Researcher: An arginine sits on a strand at the site on our target, a zinc finger domain-containing protein from Mycobacteriales.

The target is TCEVLSPPEVDALTARLGADPLRADADHERAGARIRRSRRAIGALLMDQALIAGVGNVYRAEVLFRHGISPFRPGTSITADEWDALWADLVELMPIGVTTGRMHVVRPEHDTGAPSYTKDRPRTYVYRRQGEPCRVCATPIAHKVMEGRNLFWCPTCQPAE

The starting minibinder is DLQAIVEDAISKKDYKEAFDVLFAYLYYMFGDDDDEDVYYDIYQDAYNILLRLIRNYRYRNGQ

Modeller: Structures and outcomes here are model predictions, so experiments could disagree.

Researcher: The start, our current lead, has no reliable pose or contacts. Round one swaps the binder's D to Y at position 35, Q to W at 44 and R to Y at 52. Does predicted binding match, exceed or fall short of the lead's?

Modeller: It roughly matches. The added aromatics yield no settled pose, so the start stays.

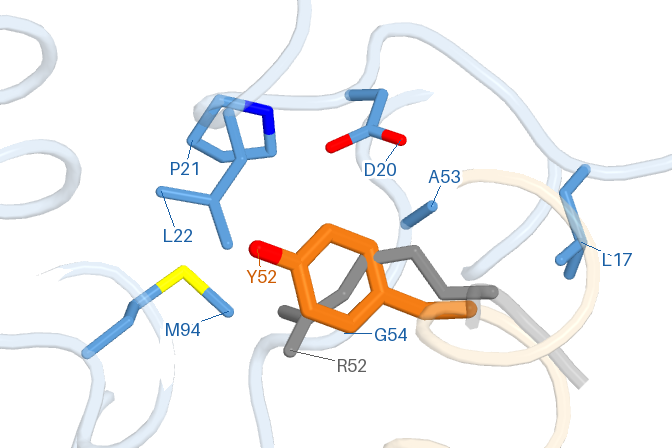
R to Y at 52 near target D20 and L22, with the old side chain gray, the new orange and target residues blue. In every panel, a dashed line is a polar contact in that particular model; a bond that most other predictions lack is treated as absent in the text.

Researcher: Does Y to F at position 15, in helix 2, improve predicted binding?

Modeller: No, it is on a par. Removing the hydroxyl leaves the pose uncertain, and the start remains.

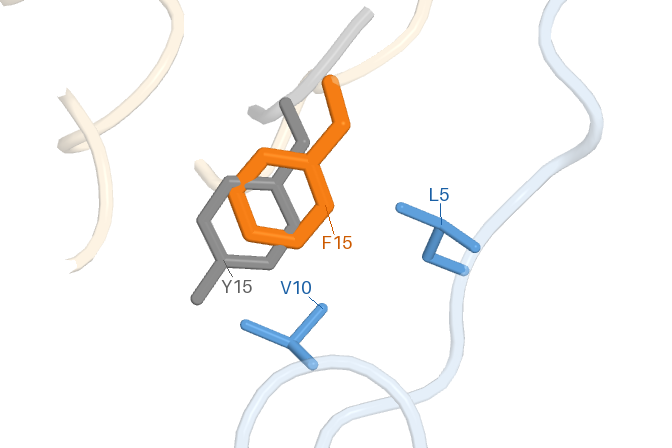
Y to F at 15, with target L5 and V10.

Researcher: With L to A at position 2 and N to D at 48, would the modelled grip be firmer?

Modeller: About as firm as before. D48 touches the target's Q49, while A2 finds no lasting partner. Neither is kept.

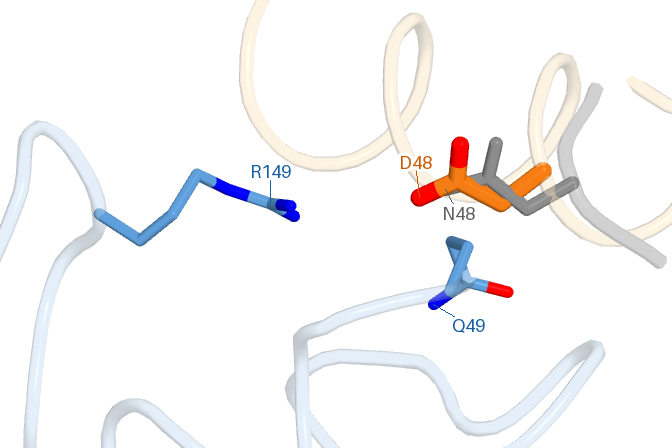
N to D at 48, with target Q49 and R149.

Researcher: Take M to Q at position 29, in helix 2, and D to E at 41, in helix 3. Is there less predicted affinity?

Modeller: No, more, and this becomes the current lead. E41 hydrogen-bonds to the target's N57, Y127 and N150, and makes a backbone hydrogen bond with R149. Q29 only grazes target G101. Glutamate's extra reach probably helps, though the swaps come together.

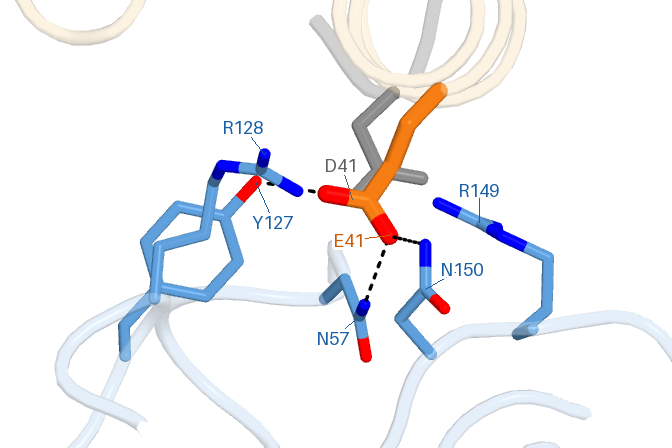
D to E at 41, with target N57, Y127, R149 and N150.

Researcher: Next come D to N at position 1, F to Y at 19 and D to L at 45. D1 brushes target V98 and T99, and F19 rests on C2. D45 lies against G56, hydrogen-bonds to N57's backbone and salt-bridges R149. Predicted upgrade or downgrade?

Modeller: A large downgrade, with no reliable pose, so all are dropped. Leucine cannot make aspartate's polar bonds, a plausible but unisolated cause.

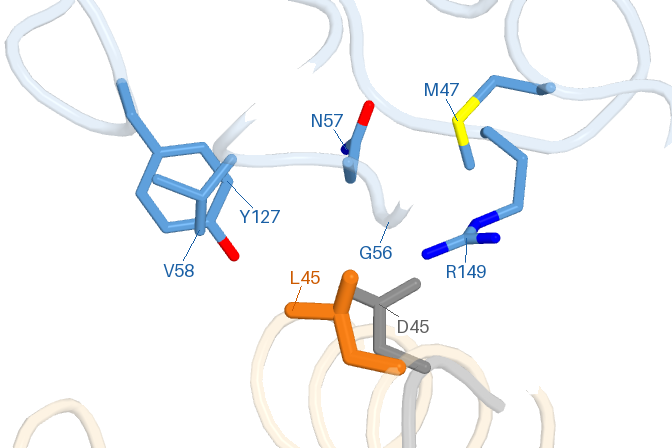
D to L at 45, overlaid on the earlier pose, with target G56, N57 and R149.

Researcher: Y to E at position 28 replaces a helix 2 residue with no steady partner. How does predicted binding compare?

Modeller: It holds level, and the lead stands. E28 also stays unengaged, probably explaining the indifference, although Q29 gains contacts with target R102 and M103.

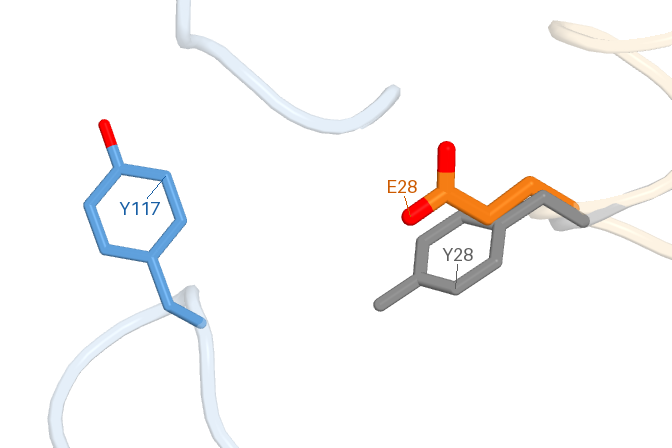
Y to E at 28, with target Y117.

Researcher: Now D to Q at position 45, the R149 partner, and L to Y at 51, which touches target L13. Is predicted binding improved?

Modeller: No, it declines steeply and the pose becomes uncertain, so the lead stays. Lost charge at 45, added bulk at 51, or both could be responsible.

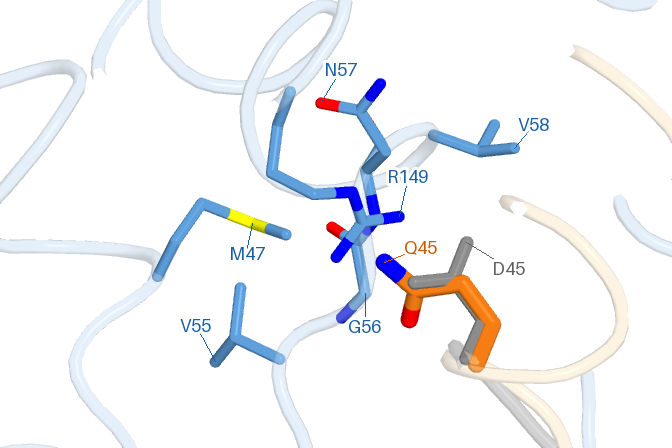
D to Q at 45, overlaid on the earlier pose, with target N57 and R149.

Researcher: N48, in helix 3, leans on target Q49. Would N to Q at position 48 give a firmer modelled hold?

Modeller: No, a looser one, without a dependable pose. The longer side chain may fit poorly there. N48 stays.

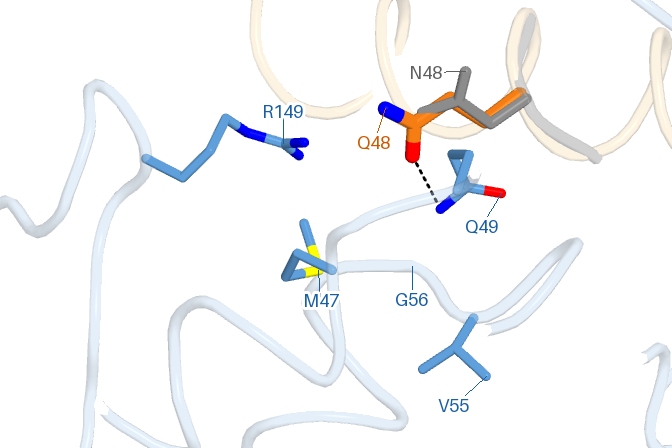
N to Q at 48, with target Q49 and G56.

Researcher: E to Y at position 41 replaces the residue bonded to target N57, Y127 and N150. Is there less predicted affinity?

Modeller: Yes, far less, and no settled pose. A bulky, neutral ring probably cannot reproduce the carboxylate's network. E41 stays.

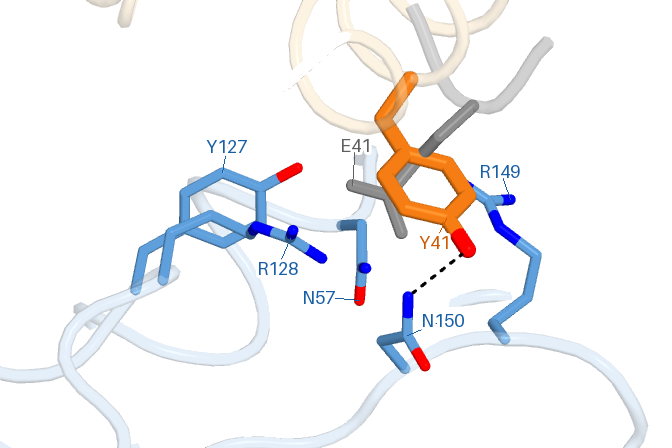
E to Y at 41, with target N57, Y127 and N150.

Researcher: And D to E at position 45 alone, beside target G56, N57 and R149? Predicted upgrade or downgrade?

Modeller: A downgrade, with the pose in doubt, so D45 stays. The charge is unchanged, suggesting that this spot close to the target's backbone needs aspartate's shorter reach.

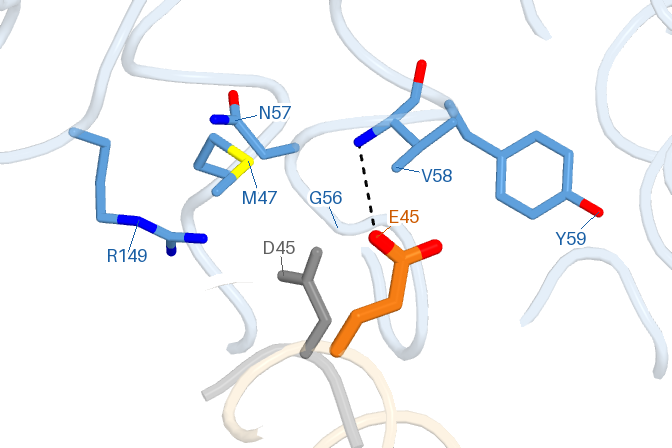
D to E at 45, with target G56, N57 and R149.

Researcher: Consider D to S at position 1, Y to R at 25 and N to L at 48. D1 grazes target V98 and T99, Y25 hydrogen-bonds to the backbone of G101 and R102, and N48 meets Q49. How does predicted binding compare?

Modeller: It far exceeds the lead's, and all three carry forward. S1 sits against T99, L48 against Q49, and R25 skims T100 and G101. The binder's L2 gains backbone-to-backbone hydrogen bonds with V98 and T99, and Q3 with V98, while E41 loses its backbone bond with R149. A better seated N-terminus may contribute, as may leucine's helix preference, but no swap earns sole credit.

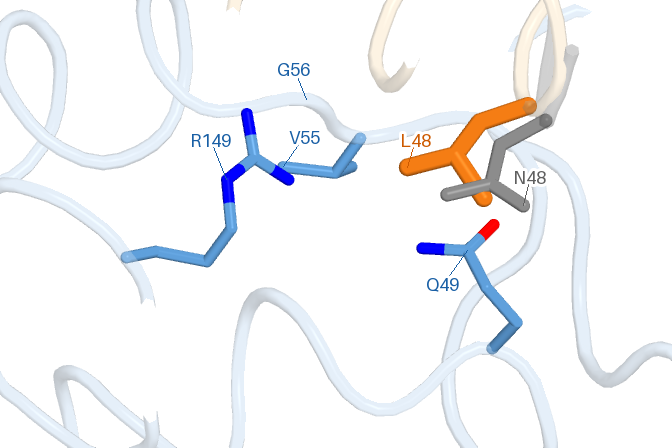
N to L at 48, with target Q49, V55 and G56.

Researcher: Y59, late in helix 3, lies against target R23 and hydrogen-bonds to target D25. Does Y to D at position 59 improve predicted binding?

Modeller: Yes, making it the current lead. D59 keeps the R23 contact and adds a salt bridge, likely worth more than the lost hydrogen bond. E41 also regains its backbone bond with R149.

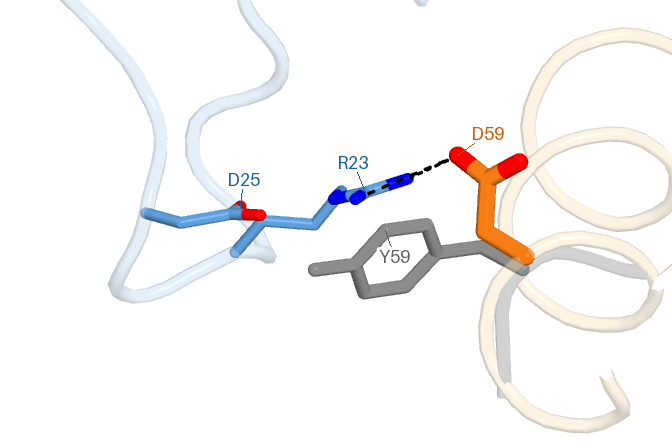
Y to D at 59, with target R23 and D25.

Researcher: V38 rests on target R128, and Y40 has no regular partner. Would V to D at position 38 with Y to R at 40 give a firmer modelled hold?

Modeller: No, a much looser one, so both are dropped. D38 salt-bridges R128 and R40 stays unengaged, but E41 loses its hydrogen bond to Y127. The new charges may disturb that network, so an added salt bridge guarantees nothing.

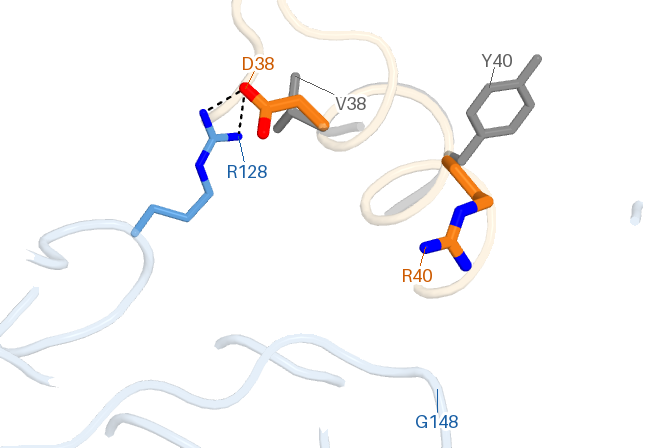
V to D at 38 and Y to R at 40, with target R128 and G148.

Researcher: Next, R to D at position 25 and E to D at 41. R25 now lies on target G101, and E41 bridges R128 besides bonding to N57, Y127 and N150. Is there less predicted affinity?

Modeller: Yes, far less, and the lead stands. D41 keeps N57 and Y127 and salt-bridges R149, but loses N150 and R128, perhaps for lack of reach. D25 on the binder disengages and L2 loses its bond to T99, so either swap may contribute.

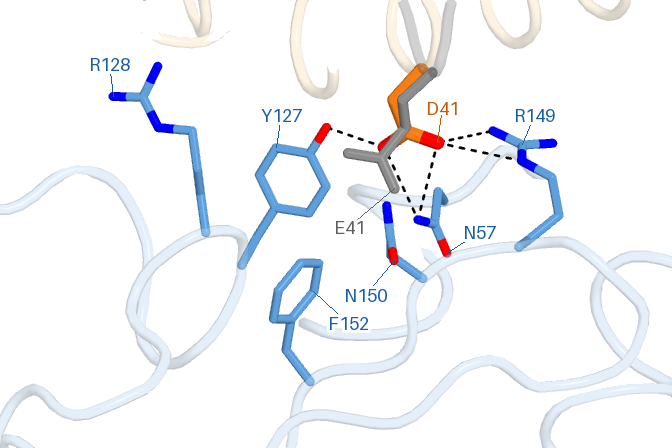
E to D at 41, with target N57, R128, R149 and N150.

Researcher: Take L to F at position 26 and R to I at 52. L26 grazes target M103, while R52 covers D20, L22, A53 and G54 and salt-bridges D20. Predicted upgrade or downgrade?

Modeller: A sideways move, not kept. F26 contacts G101 and M103, and I52 covers the same patch without the salt bridge. Elsewhere, D45 bonds to V58's backbone and L48 reaches G54, while E41's backbone bond and the binder's I54 contact with T14 disappear. Gains and losses may cancel.

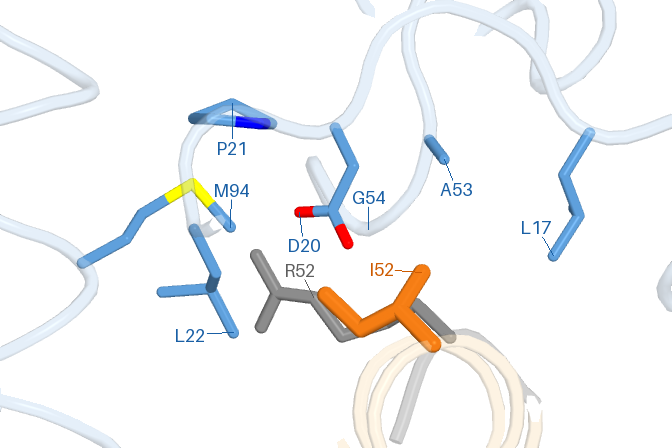
R to I at 52, with target D20, L22, A53 and G54.

Researcher: Now V to L at position 38, E to D at 41 and Q to L at 44. V38 touches target R128, E41 holds its network, and Q44 hydrogen-bonds to R149. How does predicted binding compare?

Modeller: It falls short, so none is kept. L38 still touches R128, L44 meets R149 without a hydrogen bond, and D41 again gives up N150 and R128 while bridging R149. The thinner polar network probably outweighs D45's new bond to V58's backbone.

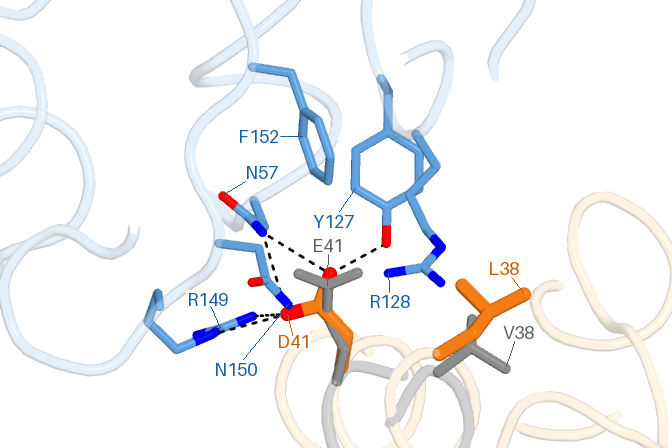
E to D at 41 and V to L at 38, with target N57, R128, R149 and N150.

Researcher: Which design comes out best?

Modeller: The round twelve lead, carrying S1, R25, Q29, E41, L48 and D59. It has a confident modelled interface and far better predicted binding than the start.

Its sequence is SLQAIVEDAISKKDYKEAFDVLFARLYYQFGDDDDEDVYYEIYQDAYLILLRLIRNYRDRNGQ

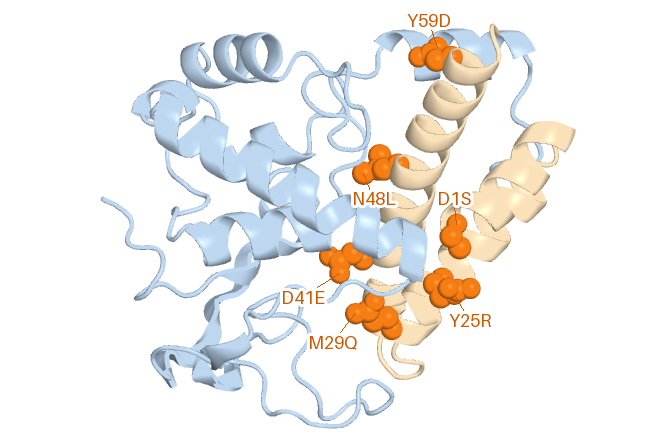
The final complex, target pale blue and binder pale orange, with side chains changed from the start as orange spheres.

Researcher: What does this target want from a binder?

Modeller: The predictions favor acids of the right length along helix 3: glutamate at 41 for the target's N57, Y127, N150 and R128, aspartate at 45 for R149 and N57's backbone, and aspartate at 59 for R23. They favor S1, R25 and L48 as a set, with the N-terminal backbone bonded to target V98 and T99. The binder's F19, F30 and L51 supply nonpolar packing, though none is varied alone, and position 28 appears tolerant. The predictions argue against a ring at 41, longer side chains at 45, glutamine at 48, and D38 with R40. Shortening 41 or neutralizing 45 also looks unfavorable, though those changes come only alongside other swaps.